User: What is the target, and where does the binder sit on it?

Expert: The target is the citrate lyase acyl carrier protein from the Asgard group, possibly a single domain of it. The binder, a nanobody, sits on a surface formed mostly by strands. The binding effects described here come from predicted structures, not from measurements.

User: Here are the starting sequences, each numbered sequentially along its chain rather than by an antibody scheme.

Target: MKIKKSAQAGSLESCDILISVEPNKQGSGVEINLDSPAYKQFGQQILEEIKEIVEKMNIQDVKIDAIDKGSLSYTIKARTETALLRASESEEDNE

Nanobody: QVQLQESGGGLVQPGGSLRLSCAASGTIASINLIGWYRQAPGKERELVASIFKFGNTKYAESVEGRFTISRDNVKNTLYLQMNSLKPEDTAMYYCRDIVSGSWGQGTQVTVSS

The predicted pose of the binder on its target:
């Protein structure tokens, strides 16, 4: 699956996470910027959960901004998958 | 905590253009989500445009295609280029570090009809 455009999923509401994804240069890999009030305690787990979805979808090159507001693992994974699916749609398919 | 100060507001005719600036006391490049809000008289503040640390942007539907948010990390400044201005764009415009919740003091934009 290939990232074709920028896309977002989620919100800045309590217990949610806002995920923004955009293309990266071929060969640049996965770059993740995470902001979380629980970063010190759970930052590595959150990053691993985001990376897990990127790997599941076989995406090689993507930039991800993640703004966590205390979300659960299910929400992190769901928002990440939705943002990546939206970013993999062609502009002609997005009506 | 980053301090934010807006400038560039003023009185403009419909169809005109303005560029708003937001100066940051800290490093603007490190802000994970920053943007512009506006508040028209009698209305709530609404998000106009935002930009993520990696550069992805989002616009309110009412301004898309007319307004452009950008960030100059060298000048440490956030911009809002406003083109094709309409009377309904009249509002106080605020710069905000959306993650921290910090607000600037605002700059008035008035589009005369």
């Amino acid at each position: 699956m290939k990232i074709k455009k920028s896309a977002q999923a989620g919100s800045l509401e309590s217990c949610d996470i806002l995920i923004s994804v955009e293309p990266n240069k071929q060969g640049s890999g996965v770059e993740i910027n995470l902001d979380s009030p629980a970063y010190k305690q759970f930052g590595q787990q959150i990053l691993e959960e985001i990376k897990e979805i990127v790997e599941k979808m076989n995406i090689q090159d993507v930039k991800i901004d993640a703004i966590d507001k205390g979300s659960l693992s299910y929400t992190i994974k769901a928002r990440t998958e939705t943002a990546l699916l939206r970013a993999s749609e062609s502009e002609e398919d997005n009506e | 905590q980053v301090q934010l100060q807006e400038s560039g507001g003023g009185l403009v005719q419909p169809g005109g253009s303005l560029r708003l600036s937001c100066a940051a006391s800290g490093t603007i490049a490190s802000i994970n989500l920053i943007g512009w809000y506006r508040q028209a008289p009698g209305k709530e503040r609404e998000l106009v445009a935002s930009i993520f640390k990696f550069g992805n942007t989002k616009y309110a539907e009412s301004v898309e295609g007319r307004f452009t948010i950008s960030r100059d990390n060298v000048k440490n400044t956030l911009y809002l280029q406003m083109n094709s201005l309409k009377p309904e764009d009249t509002a106080m415009y605020y710069c905000r570090d959306i993650v921290s919740g910090s607000w600037g003091q605002g700059t008035q934009v008035t589009v005369s009809s």

Each replacement is made on the current lead, the best design so far. What does Asn32Met do in the nanobody's CDR1?

Expert: It is expected to hurt badly. Asn32 hydrogen-bonds to the target's Asn33 and Asp35, and the methionine design has no reliable pose. Losing those polar bonds may matter in this sequence, though the contacts cannot settle the cause.

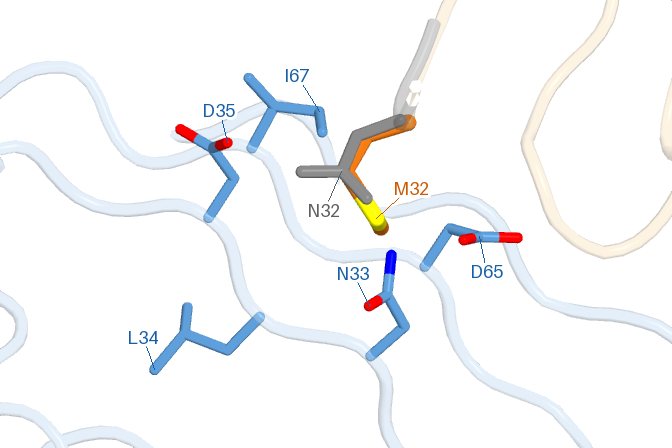
Asn32Met is overlaid on the earlier pose near target Asn33 and Asp35, with the old side chain gray, the new one orange and target residues blue. Here and below, any dashes link polar atoms that lie close in one sampled model; a bond that most other predictions lack is treated as absent in the text.

User: What about Val99Phe, in CDR3?

Expert: This is expected to hurt a great deal. Val99 rests against the target's Ile67, a natural pairing of small branched hydrocarbons. With phenylalanine the complex cannot be placed confidently, perhaps because the ring needs more room.

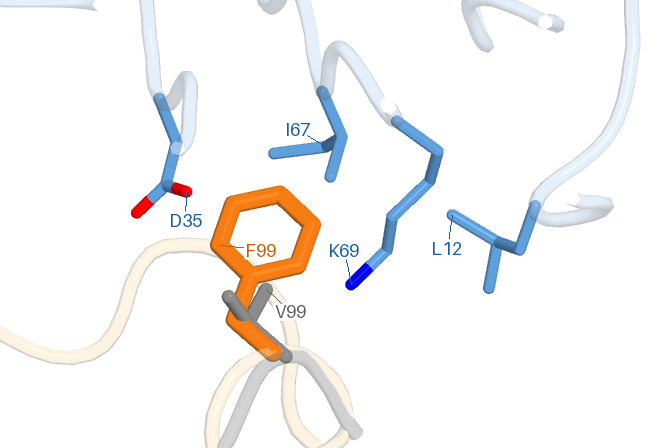
Val99Phe is overlaid on the earlier pose beside target Ile67 and Lys69.

User: And Phe52Glu, in CDR2?

Expert: Expect it to hurt severely. Phe52 lies across the target's Gln8, Leu18, Ser20, Asp65 and Ile67, while the glutamate design finds no dependable pose. A charged group probably suits leucine and isoleucine poorly, and Asp65 could repel it.

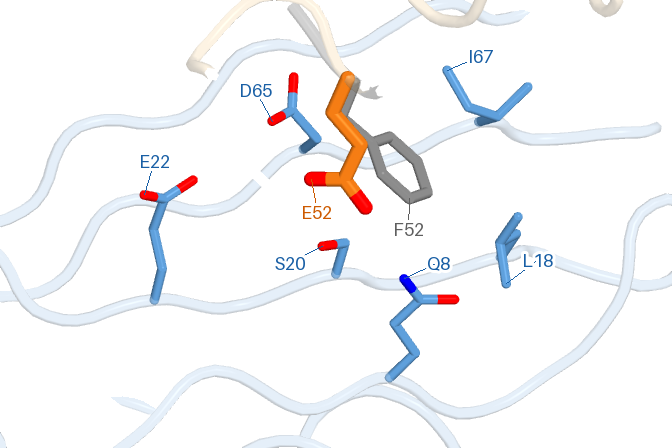
Phe52Glu is overlaid on the earlier pose near target Leu18, Asp65 and Ile67.

User: How does Leu33Ala fare in CDR1?

Expert: It is expected to hurt sharply. The nanobody's Leu33 only grazes the target's Leu12 and Leu18, yet alanine leaves the pose uncertain. Such light contact does not explain the loss; the leucine may also support its own loop.

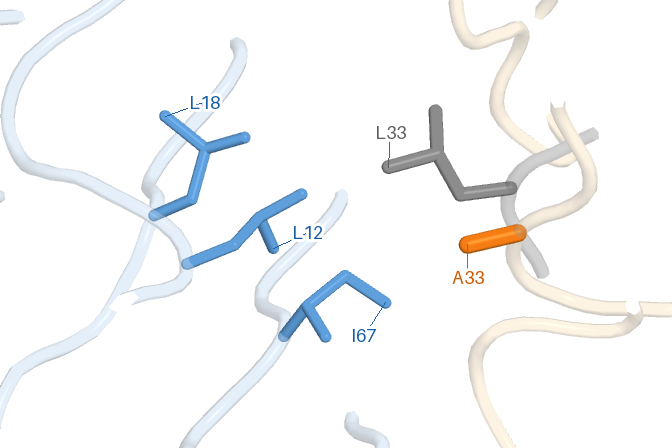
Leu33Ala is shown with target Leu12, Leu18 and Ile67.

User: What happens with Asn32Glu?

Expert: Glutamate is expected to hurt considerably, and no convincing pose emerges. Asparagine can donate a hydrogen bond to the target's Asp35, whereas glutamate would bring a like charge toward it, a plausible source of trouble.

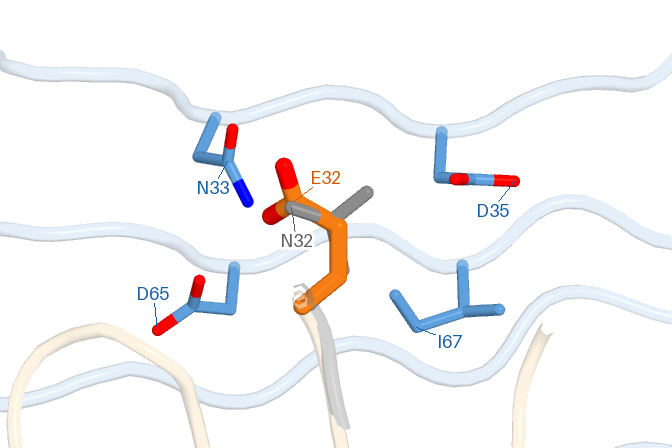
Asn32Glu is overlaid on the earlier pose near target Asn33, Asp35 and Asp65.

User: And Leu33Asp?

Expert: It is expected to hurt heavily. The light touch on the target's Leu12 and Leu18 gives way to an unresolved pose. Aspartate and alanine both remove hydrophobic bulk, which suggests that this position needs it.

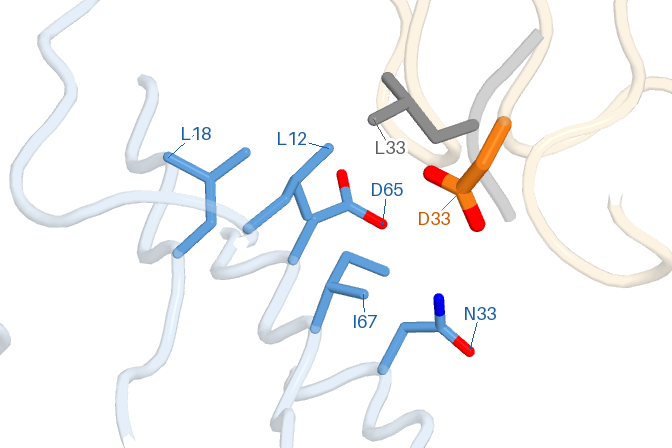
Leu33Asp is overlaid on the earlier pose near target Leu12, Leu18 and Ile67.

User: What does Asn56Ala do in CDR2?

Expert: This replacement is expected to help, and the design becomes the current lead. Asn56 hydrogen-bonds to the target's Ser20 and has a backbone hydrogen bond with Glu22. Alanine merely brushes those residues, along with Ser6 and Gln8. Fewer contacts do not explain a gain, but a polar side chain must shed water to bind, and its bonds may not repay that cost here.

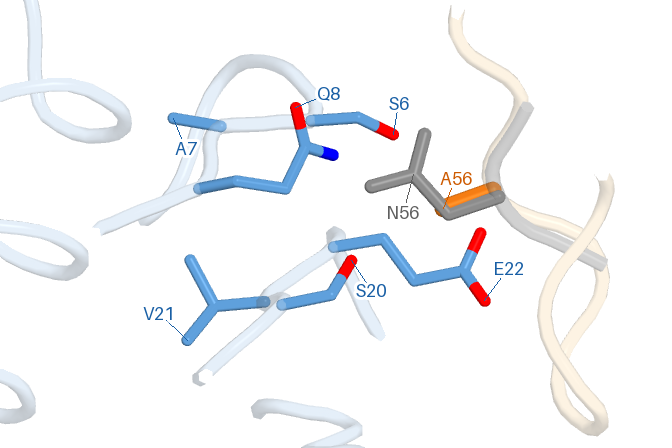
Asn56Ala is shown with target Ser6, Gln8, Ser20 and Glu22.

User: What about Lys58Val, also in CDR2?

Expert: It is expected to help greatly, so Val58 joins Ala56 in the current lead. Lysine hardly reaches the target's Gln8, while valine packs against it. A compact, uncharged side chain may settle there more easily than a long, flexible one, and valine also tends to favor strand conformations.

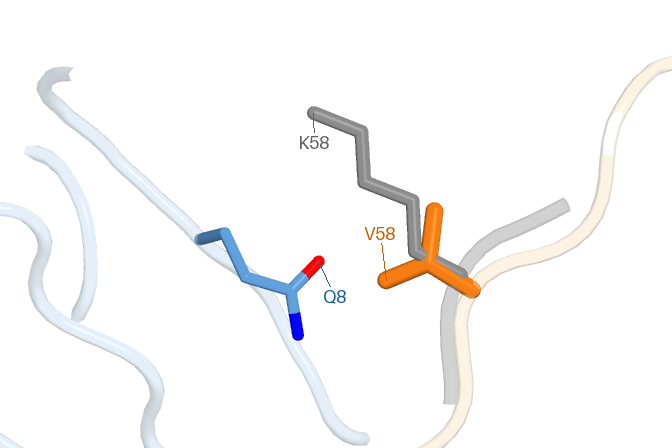
Lys58Val is shown beside target Gln8.

User: How does Val99Tyr compare?

Expert: Tyrosine is expected to hurt badly. It keeps valine's contact with the target's Ile67, adds packing on Asp35 and Lys69, and makes a backbone hydrogen bond with Lys69. The added contacts do not account for the loss. Together with phenylalanine, it suggests that an aromatic ring is too bulky here.

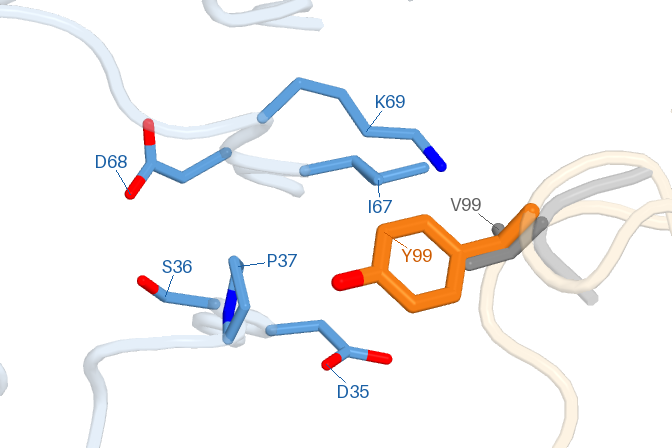
Val99Tyr is shown with target Asp35, Ile67 and Lys69.

User: And its neighbor, with Ile98Thr?

Expert: That is expected to hurt. Isoleucine and threonine both just skim the target's Leu12, so the contacts offer no explanation. The more hydrophobic isoleucine may simply suit these surroundings better.

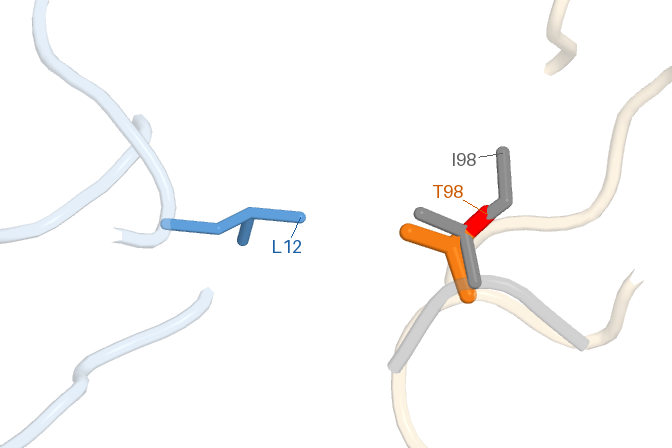
Ile98Thr is shown beside target Leu12.

User: What does Phe52Asn do?

Expert: It is expected to hurt severely. The ring's broad contact, including the target's Leu18 and Ile67, gives way to a pose that cannot be trusted. Asparagine is neutral, so charge is probably not the whole story behind glutamate's result: both lack the large nonpolar face.

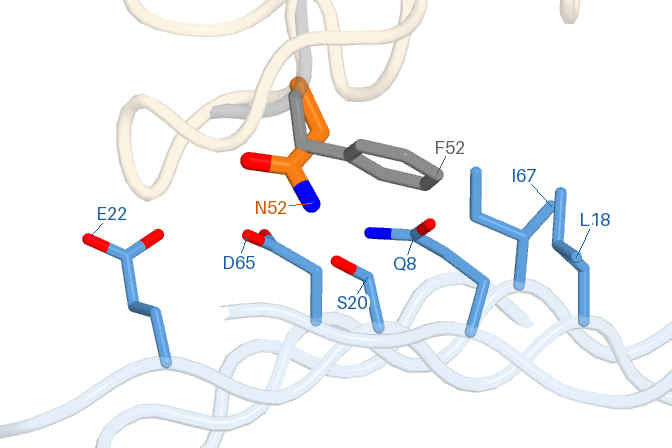
Phe52Asn is overlaid on the earlier pose near target Leu18, Ser20 and Ile67.

User: How about Leu33Val?

Expert: Valine is expected to hurt, though the design keeps a pose. In the current lead, Leu33 packs against the target's Ile67, and valine does too. The shorter side chain may fill the space less well, consistent with the need for hydrophobic bulk that alanine and aspartate suggest.

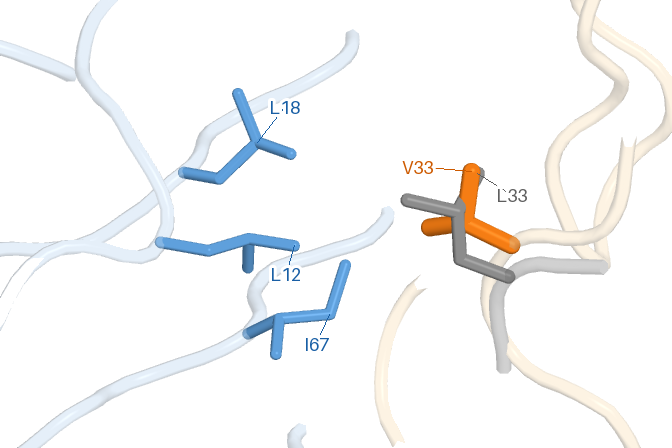
Leu33Val is shown with target Leu12, Leu18 and Ile67.

User: What comes of Lys53Phe, in CDR2?

Expert: It is expected to hurt a great deal. Lys53 lies against the target's Asn33, and with phenylalanine the docking becomes uncertain. A flexible, positive side chain plausibly suits this polar patch, near the acidic Asp65, better than a rigid ring.

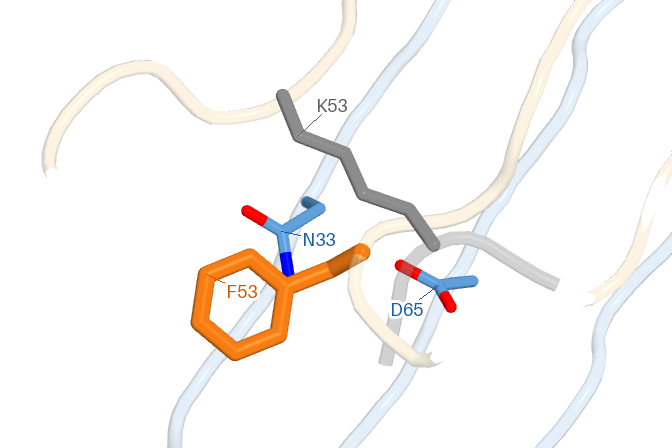
Lys53Phe is shown with target Asn33 and Asp65.

User: And Ala56His?

Expert: Expect this to hurt. In the current lead, Ala56 has a backbone hydrogen bond with the target's Glu22. Histidine keeps it, hydrogen-bonds to Ser20 and packs on Ser6 and Ala7, but the nanobody's Phe52 loses its contact with Gln8. Both asparagine and histidine bond to Ser20 yet trail alanine, so a small side chain may let the loop sit better.

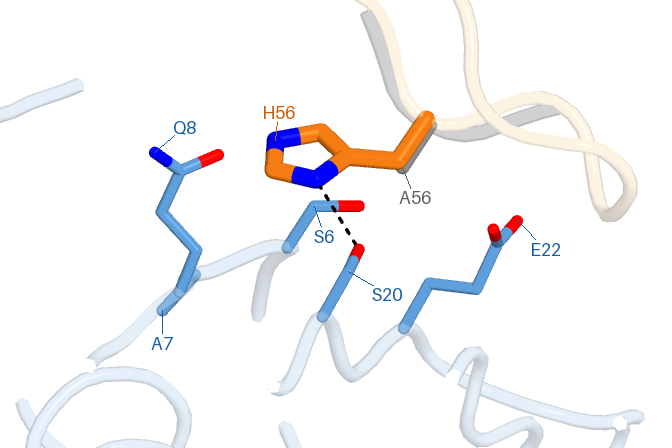
Ala56His is shown with target Ser6, Ala7, Gln8, Ser20 and Glu22.

User: What does Asn32Met do on the current lead?

Expert: Here it is expected to help, and Met32 is carried forward. In this background, Asn32 hydrogen-bonds to the target's Asn33 and Asp35 and packs on Asp35 and Ile67. Methionine gives up those bonds and lies along Asn33, Asp35, Asp65 and Ile67, while the nanobody's Lys53 gains a backbone hydrogen bond with Asp65.

The same replacement is expected to hurt the starting design badly. Perhaps Ala56 and Val58 steady the pose enough to make trading hydrogen bonds for packing worthwhile, though neither can be credited alone.

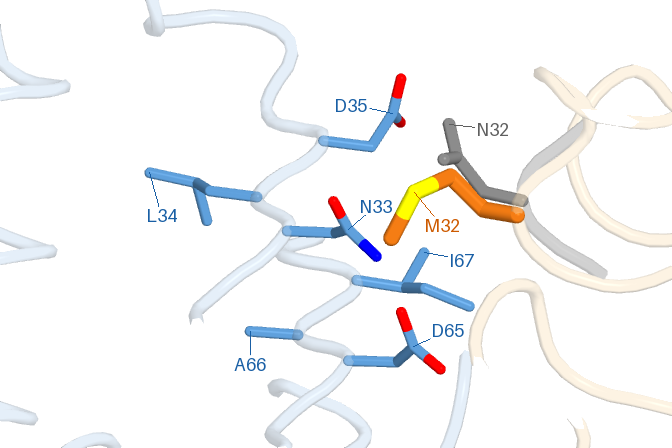
Asn32Met is shown with target Asn33, Asp35, Asp65 and Ile67.

User: And Phe52Asn, with Met32 in place?

Expert: It is again expected to hurt severely. Phe52 still spans the target's Gln8, Leu18, Ser20, Asp65 and Ile67, and asparagine yields no reliable pose. Methionine's extra packing apparently cannot make up for the ring.

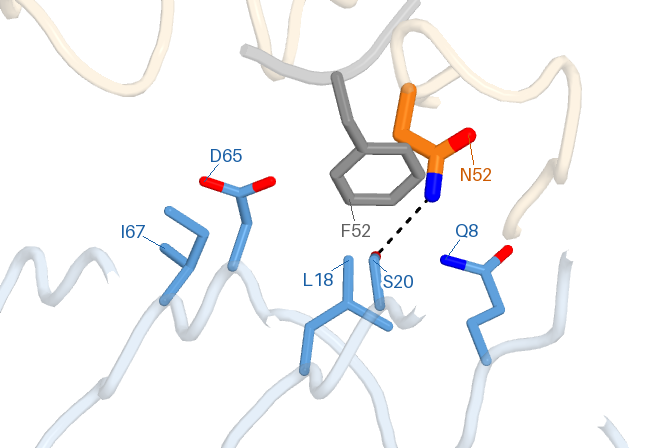
Phe52Asn is shown with target Gln8, Leu18, Ser20, Asp65 and Ile67.

User: What about Phe54Arg, in CDR2?

Expert: Arginine is expected to hurt heavily. Phe54 covers the target's Glu31 through Asn33 and Lys63 through Asp65, and has a backbone hydrogen bond with Asp65. The arginine design has no settled pose, despite the acidic partners available. A flat ring lying across the strands seems to matter more than a possible salt bridge.

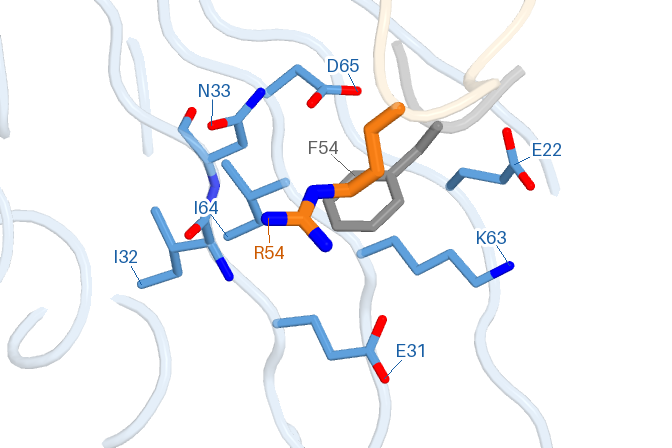
Phe54Arg is shown with target Glu31, Asn33, Lys63 and Asp65.

User: Which design is best overall?

Expert: The one combining Asn32Met, Asn56Ala and Lys58Val. It is predicted to bind far better than the start, with a confidently modelled interface.

Its sequence: QVQLQESGGGLVQPGGSLRLSCAASGTIASIMLIGWYRQAPGKERELVASIFKFGATVYAESVEGRFTISRDNVKNTLYLQMNSLKPEDTAMYYCRDIVSGSWGQGTQVTVSS

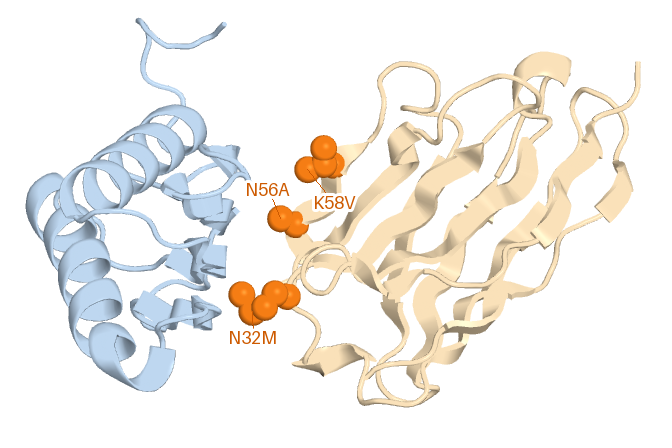
The whole final complex is shown with the target pale blue, the nanobody pale orange and the side chains that differ from the start as orange spheres.

User: So what does this target want from a binder?

Expert: The predictions favor broad packing across its strands, carried by the nanobody's Phe52 over the target's Leu18 and Ile67, and by Phe54 over the stretches around Asn33 and Asp65. Polar or charged substitutes for these rings are disfavored.

The target's Ile67 also gathers the nanobody's Leu33, Val99 and Met32. The predictions prefer a full-sized leucine at 33, a compact valine rather than an aromatic ring at 99, and methionine at 32, though that preference appears only with Ala56 and Val58 present. Acidic side chains at 32 and 33 are best avoided, and lysine at 53 and isoleucine at 98 are worth keeping.

Near the target's Gln8, Ser20 and Glu22, the predictions favor small nonpolar residues: alanine at 56 and valine at 58. Valine's gain is large even though its packing on Gln8 is not among the final design's main contacts. Extra contacts alone are a poor guide, since Tyr99 and His56 both add them and are expected to hurt.